# Fitting a helical minibinder to a Mudcatvirus head-to-tail stopper

The surface covered by this minibinder, on the head-to-tail stopper protein of Mudcatvirus, combined aromatic side chains on β-strands with loops bearing acidic residues and exposed backbone. It offered hydrophobic places to pack against, right beside partners for hydrogen bonds and salt bridges.

Target sequence: MIPVRFEWDQSRRFGCEDPLPVTTEMPFVPGVGTEIEDDITGFNWQVTRVAWIVAKEPEQEHLIIFVV

Starting binder, 85 residues: HRLSRRERRRRRREAEERRRRVIRFLLKYRRQFRFLRDKFENNQRMLNINKGLIMTLSAMVSQNRTAEADRLMMRRFRELAAAPQ

The two are predicted to dock like this:
């Protein structure tokens, strides 16, 4: 399982946590264009880019999935 | 300025708290969001407006402005529920 964090691609001025209720872990890296349904609100968010964060401590490596 | 291990752990805890507040808020209004999603299923402009609202509300709740977010959500829901599909 890959630890992930979501961010809204167009919302840098908000600086908020991603509210998507998907798990904080995923079995695969999603491709650009993948649609992720938010279980709470029911809205679909489309992956626009993916960033892999390399940390000094391997247990803190994670994926950032940007959505619109 | 330099960040200690203690400061990094505190930032993580604070981020988790903000995330929980946002999730709790979105769960509170889950029915309204799902109603709006269904209502505007074939209207991408309106879907984008609603997604923008979700982002705005989440930011407000993250900043611990939950009462303001509640008022905004209640007002916007009335407006959006009344709007044409």

At the outset, binder helix 1 followed target residues D39 to F43, with its arginines R30, R34 and R37 hydrogen bonding to the backbone. Helix 2 covered the target aromatics W8, F14, F43 and W45.

Each mutant was made from, and compared with, the best design so far, called the parent sequence. All structures, and all verdicts of stronger, weaker or unchanged binding, came from computation rather than measurement.

## Around target F43

N50Y, in binder helix 2, gave a large predicted loss. The asparagine had rested against target F43, and with tyrosine there the binder could not be placed reliably. Aromatic rings often pair well, but this site may have lacked room for another.

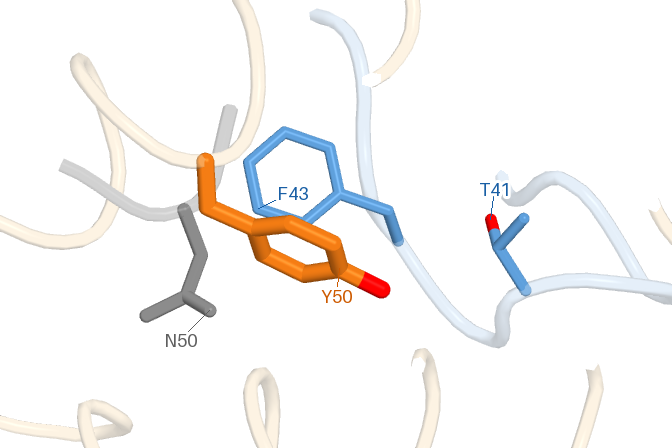
Binder N50Y near target T41 and F43, with the old side chain in gray, the new one in orange and target residues in blue. These views use one predicted model apiece and draw its polar contacts as dashes; the description keeps to bonds found in a majority of the models.

R37K/T56F/S58I left predicted binding about the same and was not kept. Lysine at binder position 37 still lay against target G42 and F43, but lacked arginine's hydrogen bond to the G42 backbone. Binder F56 found no steady partner where threonine had grazed target F14, and I58 exchanged serine's contact with target W8 for a faint one with P21.

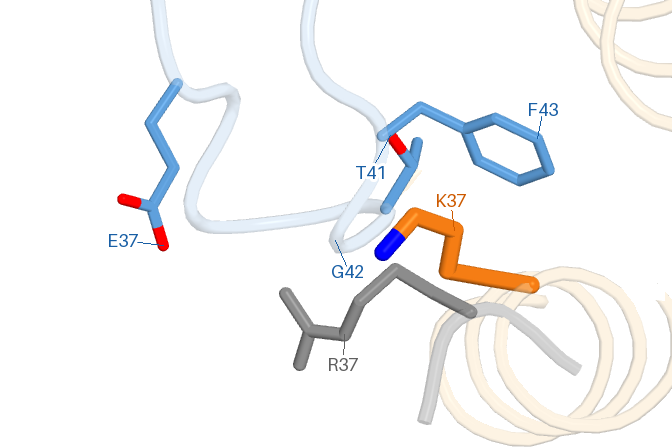
Binder R37K beside target E37, T41, G42 and F43.

A large predicted loss followed R18W/R34N/K51V. Binder R18 had formed a salt bridge with target E17, while R34 had paired with D39 and bonded to the D39 and I40 backbone. Binder K51 had lain across target F43 and W45 to reach the backbone of N44 and V68. The mutant had no dependable pose. Removing long, positive side chains from an acidic interface was plausibly costly, though no single mutation could be blamed.

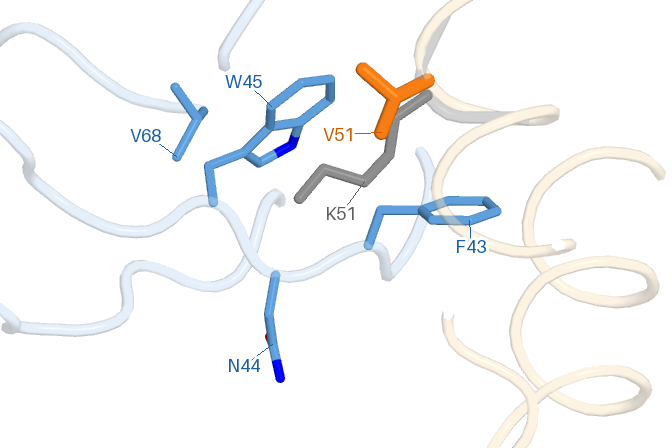
Binder K51V overlaid on the parent pose, with target F43, N44, W45 and V68.

E41R/N50G/S58I brought no appreciable predicted change, so the parent sequence stayed. Binder loop position 41 had no lasting target contact either way, and G50 only brushed target F43. Binder I58 met target L20 and P21 in place of W8, and binder V22 also picked up P21. The new packing may have offset what was given up.

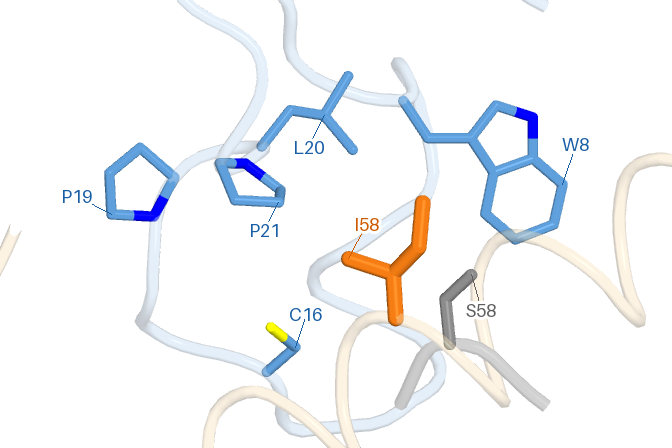
Binder S58I among target W8, C16, P19, L20 and P21.

## Target I40, T41 and the neighboring tryptophans

F33N produced a large predicted loss by itself. Binder F33 had pressed against target T41, and the mutant yielded no trustworthy complex. A small, polar amide probably could not replace the ring's broad hydrophobic face.

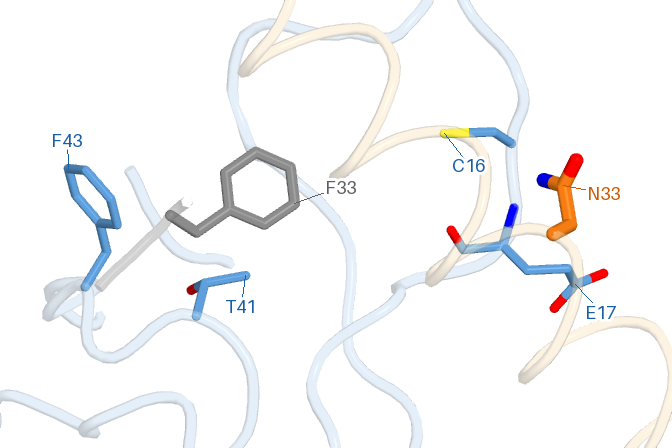
Binder F33N overlaid on the parent pose, with target C16, E17, T41 and F43.

For L26F/F33V/S58D, the prediction was also a large loss. Binder L26 had skimmed target I40 and T41, F33 had covered T41, and S58 had sat against W8. No reliable arrangement emerged afterward. Losing the F33 ring again was a reasonable suspect, but extra bulk at 26 or a negative charge near an acidic target loop could also have contributed.

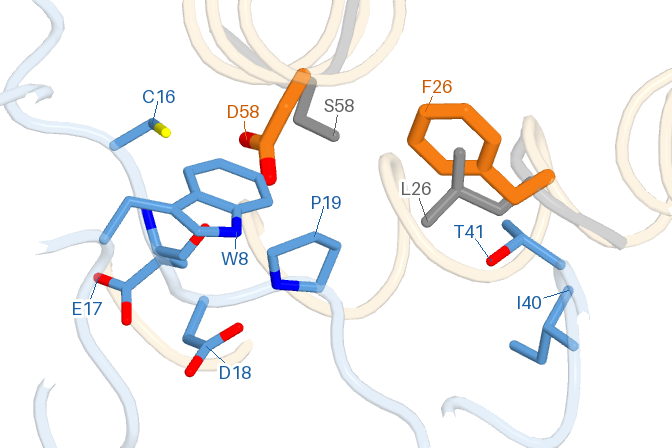
Binder L26F and S58D overlaid on the parent pose, with target W8, E17, D18, I40 and T41.

L26F/R37M/M55L led to a large predicted loss, with the binder's position left uncertain. Methionine could not supply the side-chain hydrogen bond that binder R37 had made to target G42. Branched leucine may have fitted poorly where flexible M55 had nestled among target W8, F14 and W45. Neither effect could be separated from that of L26F near target I40 and T41.

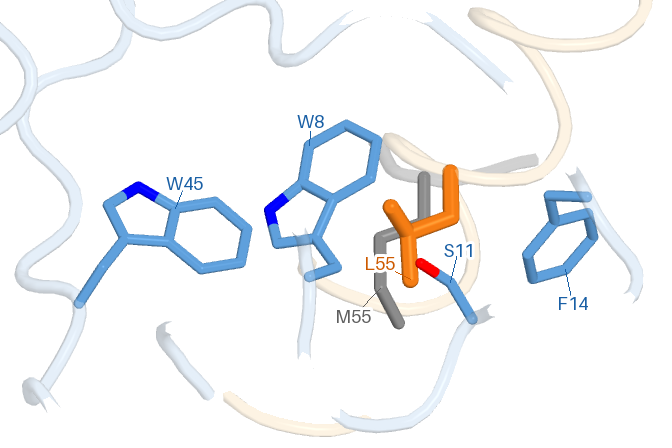
Binder M55L overlaid on the parent pose, with target W8, S11, F14 and W45.

## The rim of the interface and beyond

I23V was essentially neutral in the prediction and was not carried forward. Binder I23 had only a glancing contact with target I40, whereas valine settled against P21. A slightly smaller hydrophobic residue appeared acceptable here.

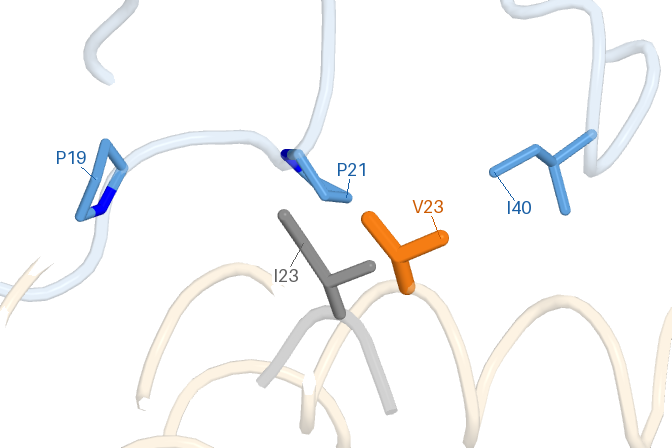
Binder I23V near target P19, P21 and I40.

R8A gave a predicted gain and became the new parent sequence. Early in binder helix 1, the arginine had no stable target contact, and alanine merely grazed target Q60. Alanine suits helices and might have eased repulsion in this arginine-rich stretch, but the contacts did not explain the gain.

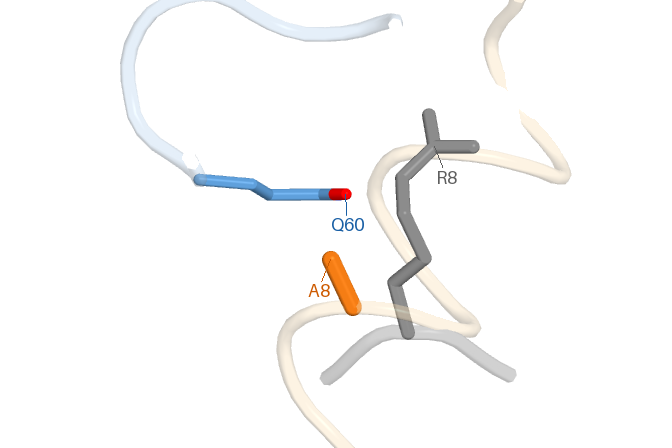
Binder R8A near target Q60, with the old binder overlaid on the new pose.

Adding A59S caused a large predicted loss. Binder A59, which began against target F14, lay against C16 in the R8A parent. With serine, no convincing pose remained, suggesting that a hydroxyl fitted poorly in this particular background.

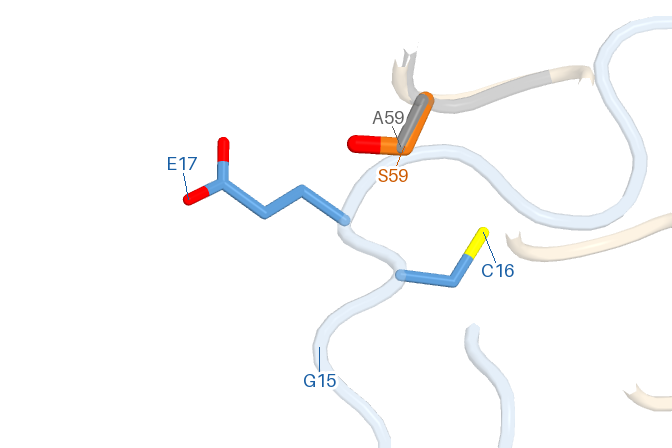
Binder A59S overlaid on the parent pose, with target G15, C16 and E17.

E68A likewise came out as a large predicted loss. Binder E68, in helix 3, had made no consistent contact with the target, yet the mutant could not be placed with confidence. The interface offered no explanation, though an effect on the binder's own fold was possible.

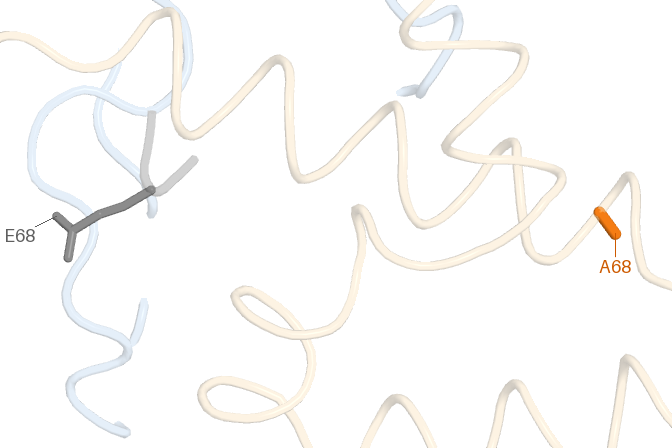
Binder E68A overlaid on the parent pose, with no target residue close enough to draw.

R31S/N50S/A59S delivered a large predicted gain, and all three mutations joined R8A in the parent sequence. Binder position 31 still had no steady partner, S50 kept the contact with target F43, and S59 lightly touched target E17 where alanine had met C16. Elsewhere, binder R19 gained a hydrogen bond to the target P21 backbone and R34 added packing against T41 and G42, while I54 lost W45. Since A59S alone had been so damaging, its effect apparently depended on its companions, and no one serine could take the credit.

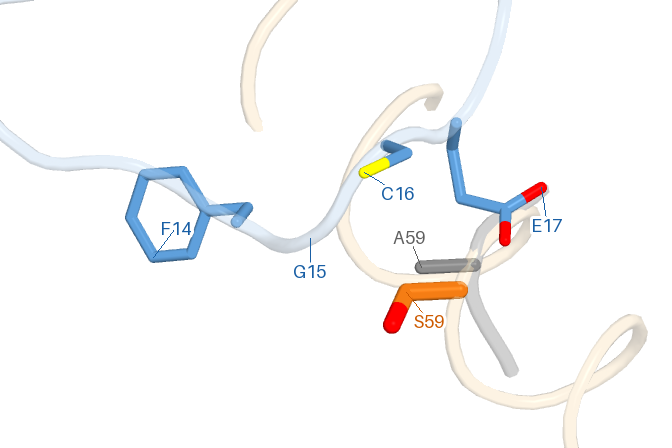
Binder A59S beside target F14, G15, C16 and E17.

## The target's P21 loop and the D39 to W45 stretch

I23G resulted in a large predicted loss. Binder I23 now lay against target P21 and V22, and glycine held neither. Binder R19 also lost its contacts with target P21 and T24, and M55 lost E17, although I54 regained W45. Given the earlier tolerance of valine, position 23 seemed to need some hydrophobic bulk, and glycine may also have loosened the helix.

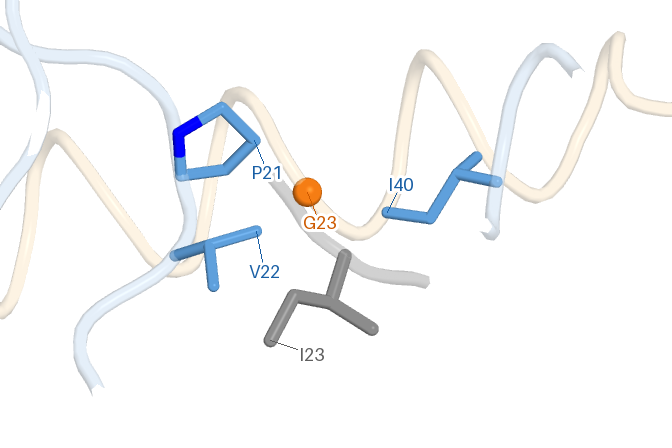
Binder I23G near target P21, V22 and I40.

With V22L/R34L/S50E came a large predicted loss and no well-defined complex. Binder V22 had been marginally in touch with target E17 and P21. Leucine at 34 could not reproduce arginine's salt bridge to target D39 or its backbone hydrogen bonds, and S50E put a longer, charged residue where serine had met target F43. Any of the three might have mattered.

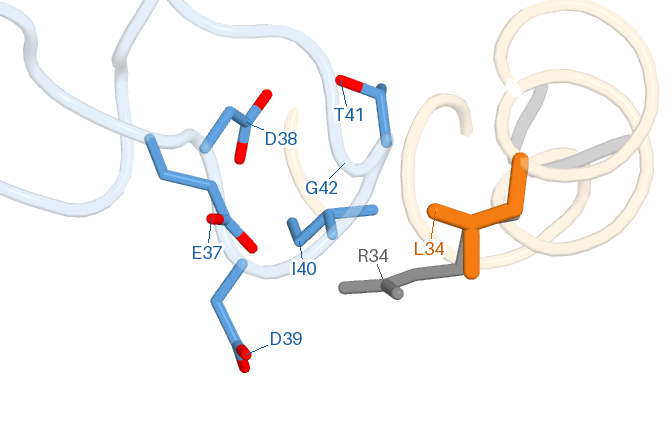
Binder R34L overlaid on the parent pose, with target E37 through G42.

R12H/L26M/K51E was predicted to cause a large loss as well. Binder R12 had only brushed target Q60, and L26 had rested on P21, while K51 had combined packing on F43 and W45 with bonds to the N44 and V68 backbone. No credible pose survived. Reversing the lysine's charge was a likely contributor, although it was never tested alone.

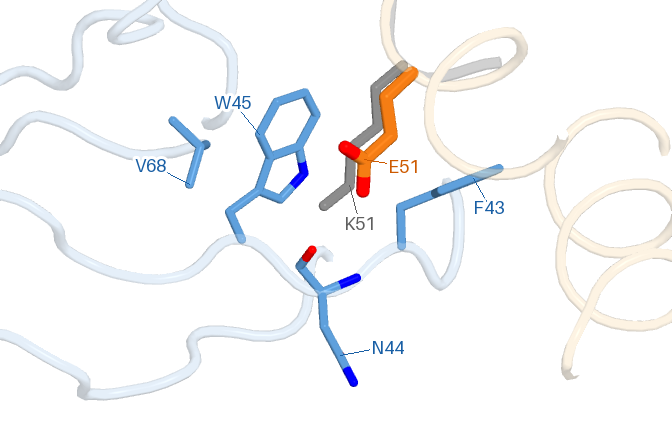
Binder K51E overlaid on the parent pose, with target F43, N44, W45 and V68.

The single mutation S62D brought a large predicted loss. Binder S62, in helix 2, had hydrogen bonded to target E17, whereas aspartate just reached P21 in a shifted pose. Binder R30 gained a salt bridge to target D39 and I54 recovered W45, but R19 lost its bond to P21, I23 left V22 and R34 left T41. Repulsion between the new aspartate and target E17 could have driven the shift.

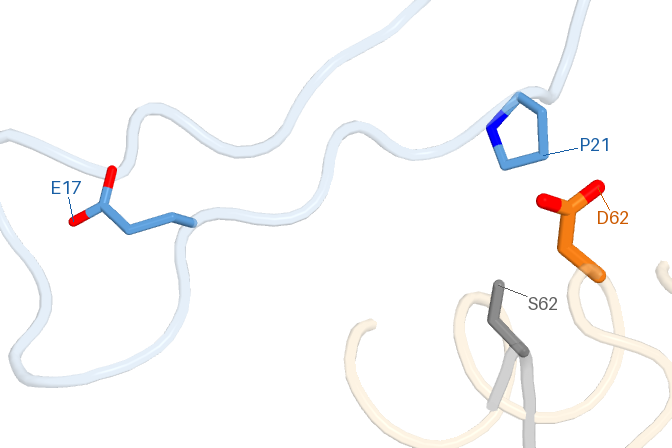
Binder S62D with target E17 and P21.

L26V registered a large predicted loss. Binder L26 had leaned on target P21, and valine met I40 instead. Binder V22 took up contact with P21 and I54 with W45, while R19 came away from target T24. Leucine's longer reach, or its greater preference for helices, may have made the difference.

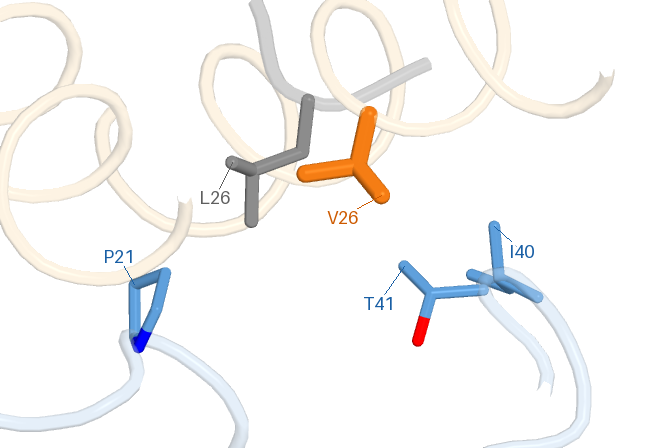
Binder L26V near target P21, I40 and T41.

A large predicted loss also accompanied L47F. Both side chains packed against target F43, but farther along helix 2, binder S62 lost its hydrogen bond to target E17. The bulkier ring may have nudged the helix enough to disturb that distant pairing.

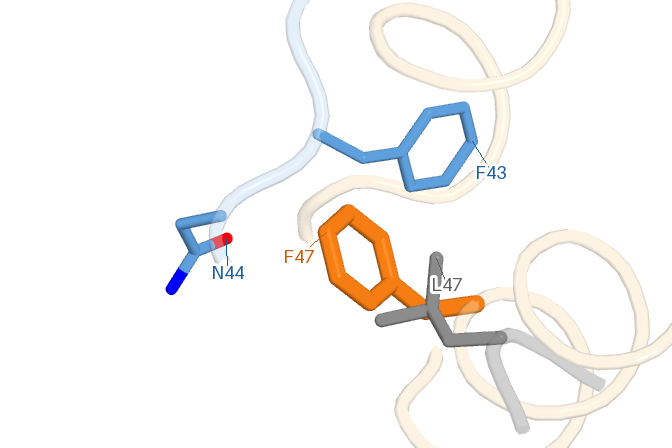
Binder L47F beside target F43 and N44.

## The interface as a whole

The best design overall was R8A/R31S/N50S/A59S, with a large predicted gain over the start and a confidently modelled interface.

Final sequence: HRLSRREARRRRREAEERRRRVIRFLLKYRSQFRFLRDKFENNQRMLNISKGLIMTLSSMVSQNRTAEADRLMMRRFRELAAAPQ

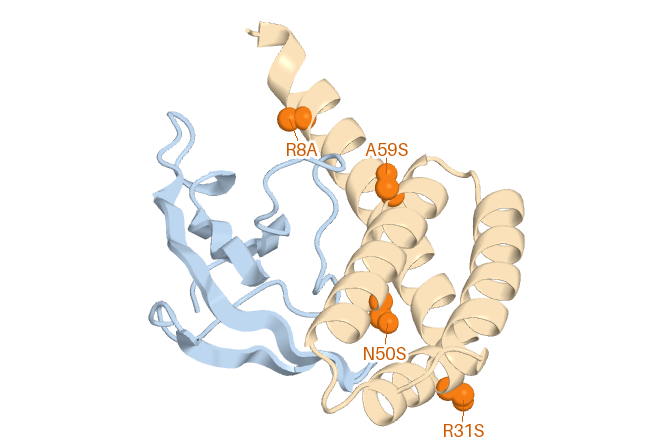
The whole final complex, with the target in pale blue, the binder in pale orange and the side chains changed by R8A/R31S/N50S/A59S as orange spheres.

Along target D39 to W45, the predictions favored long, positive binder side chains that could both pack and hydrogen bond to backbone: R30, R34, R37 and K51. That evidence was indirect, since R30 was never mutated, the others changed only in combinations, and lysine at 37 was tolerated in one. Hydrophobic support came from binder L27 on target I40, F33 on T41, L47 and I54 on F43, and M55 on W8 and W45. Keeping the ring at 33 was favored, as was avoiding rings at 47 and 50, with a small, uncharged residue suiting 50.

At the target's E17 to T24 loop, the predictions favored binder R19 reaching the backbone, a hydrophobic side chain at 23, leucine at 26 and a neutral hydrogen-bonding serine at 62. They argued against glycine at 23, valine at 26 and aspartate at 62. They also favored keeping binder E68, despite its lack of a steady target contact, and carrying the serines at 31, 50 and 59 together as a set.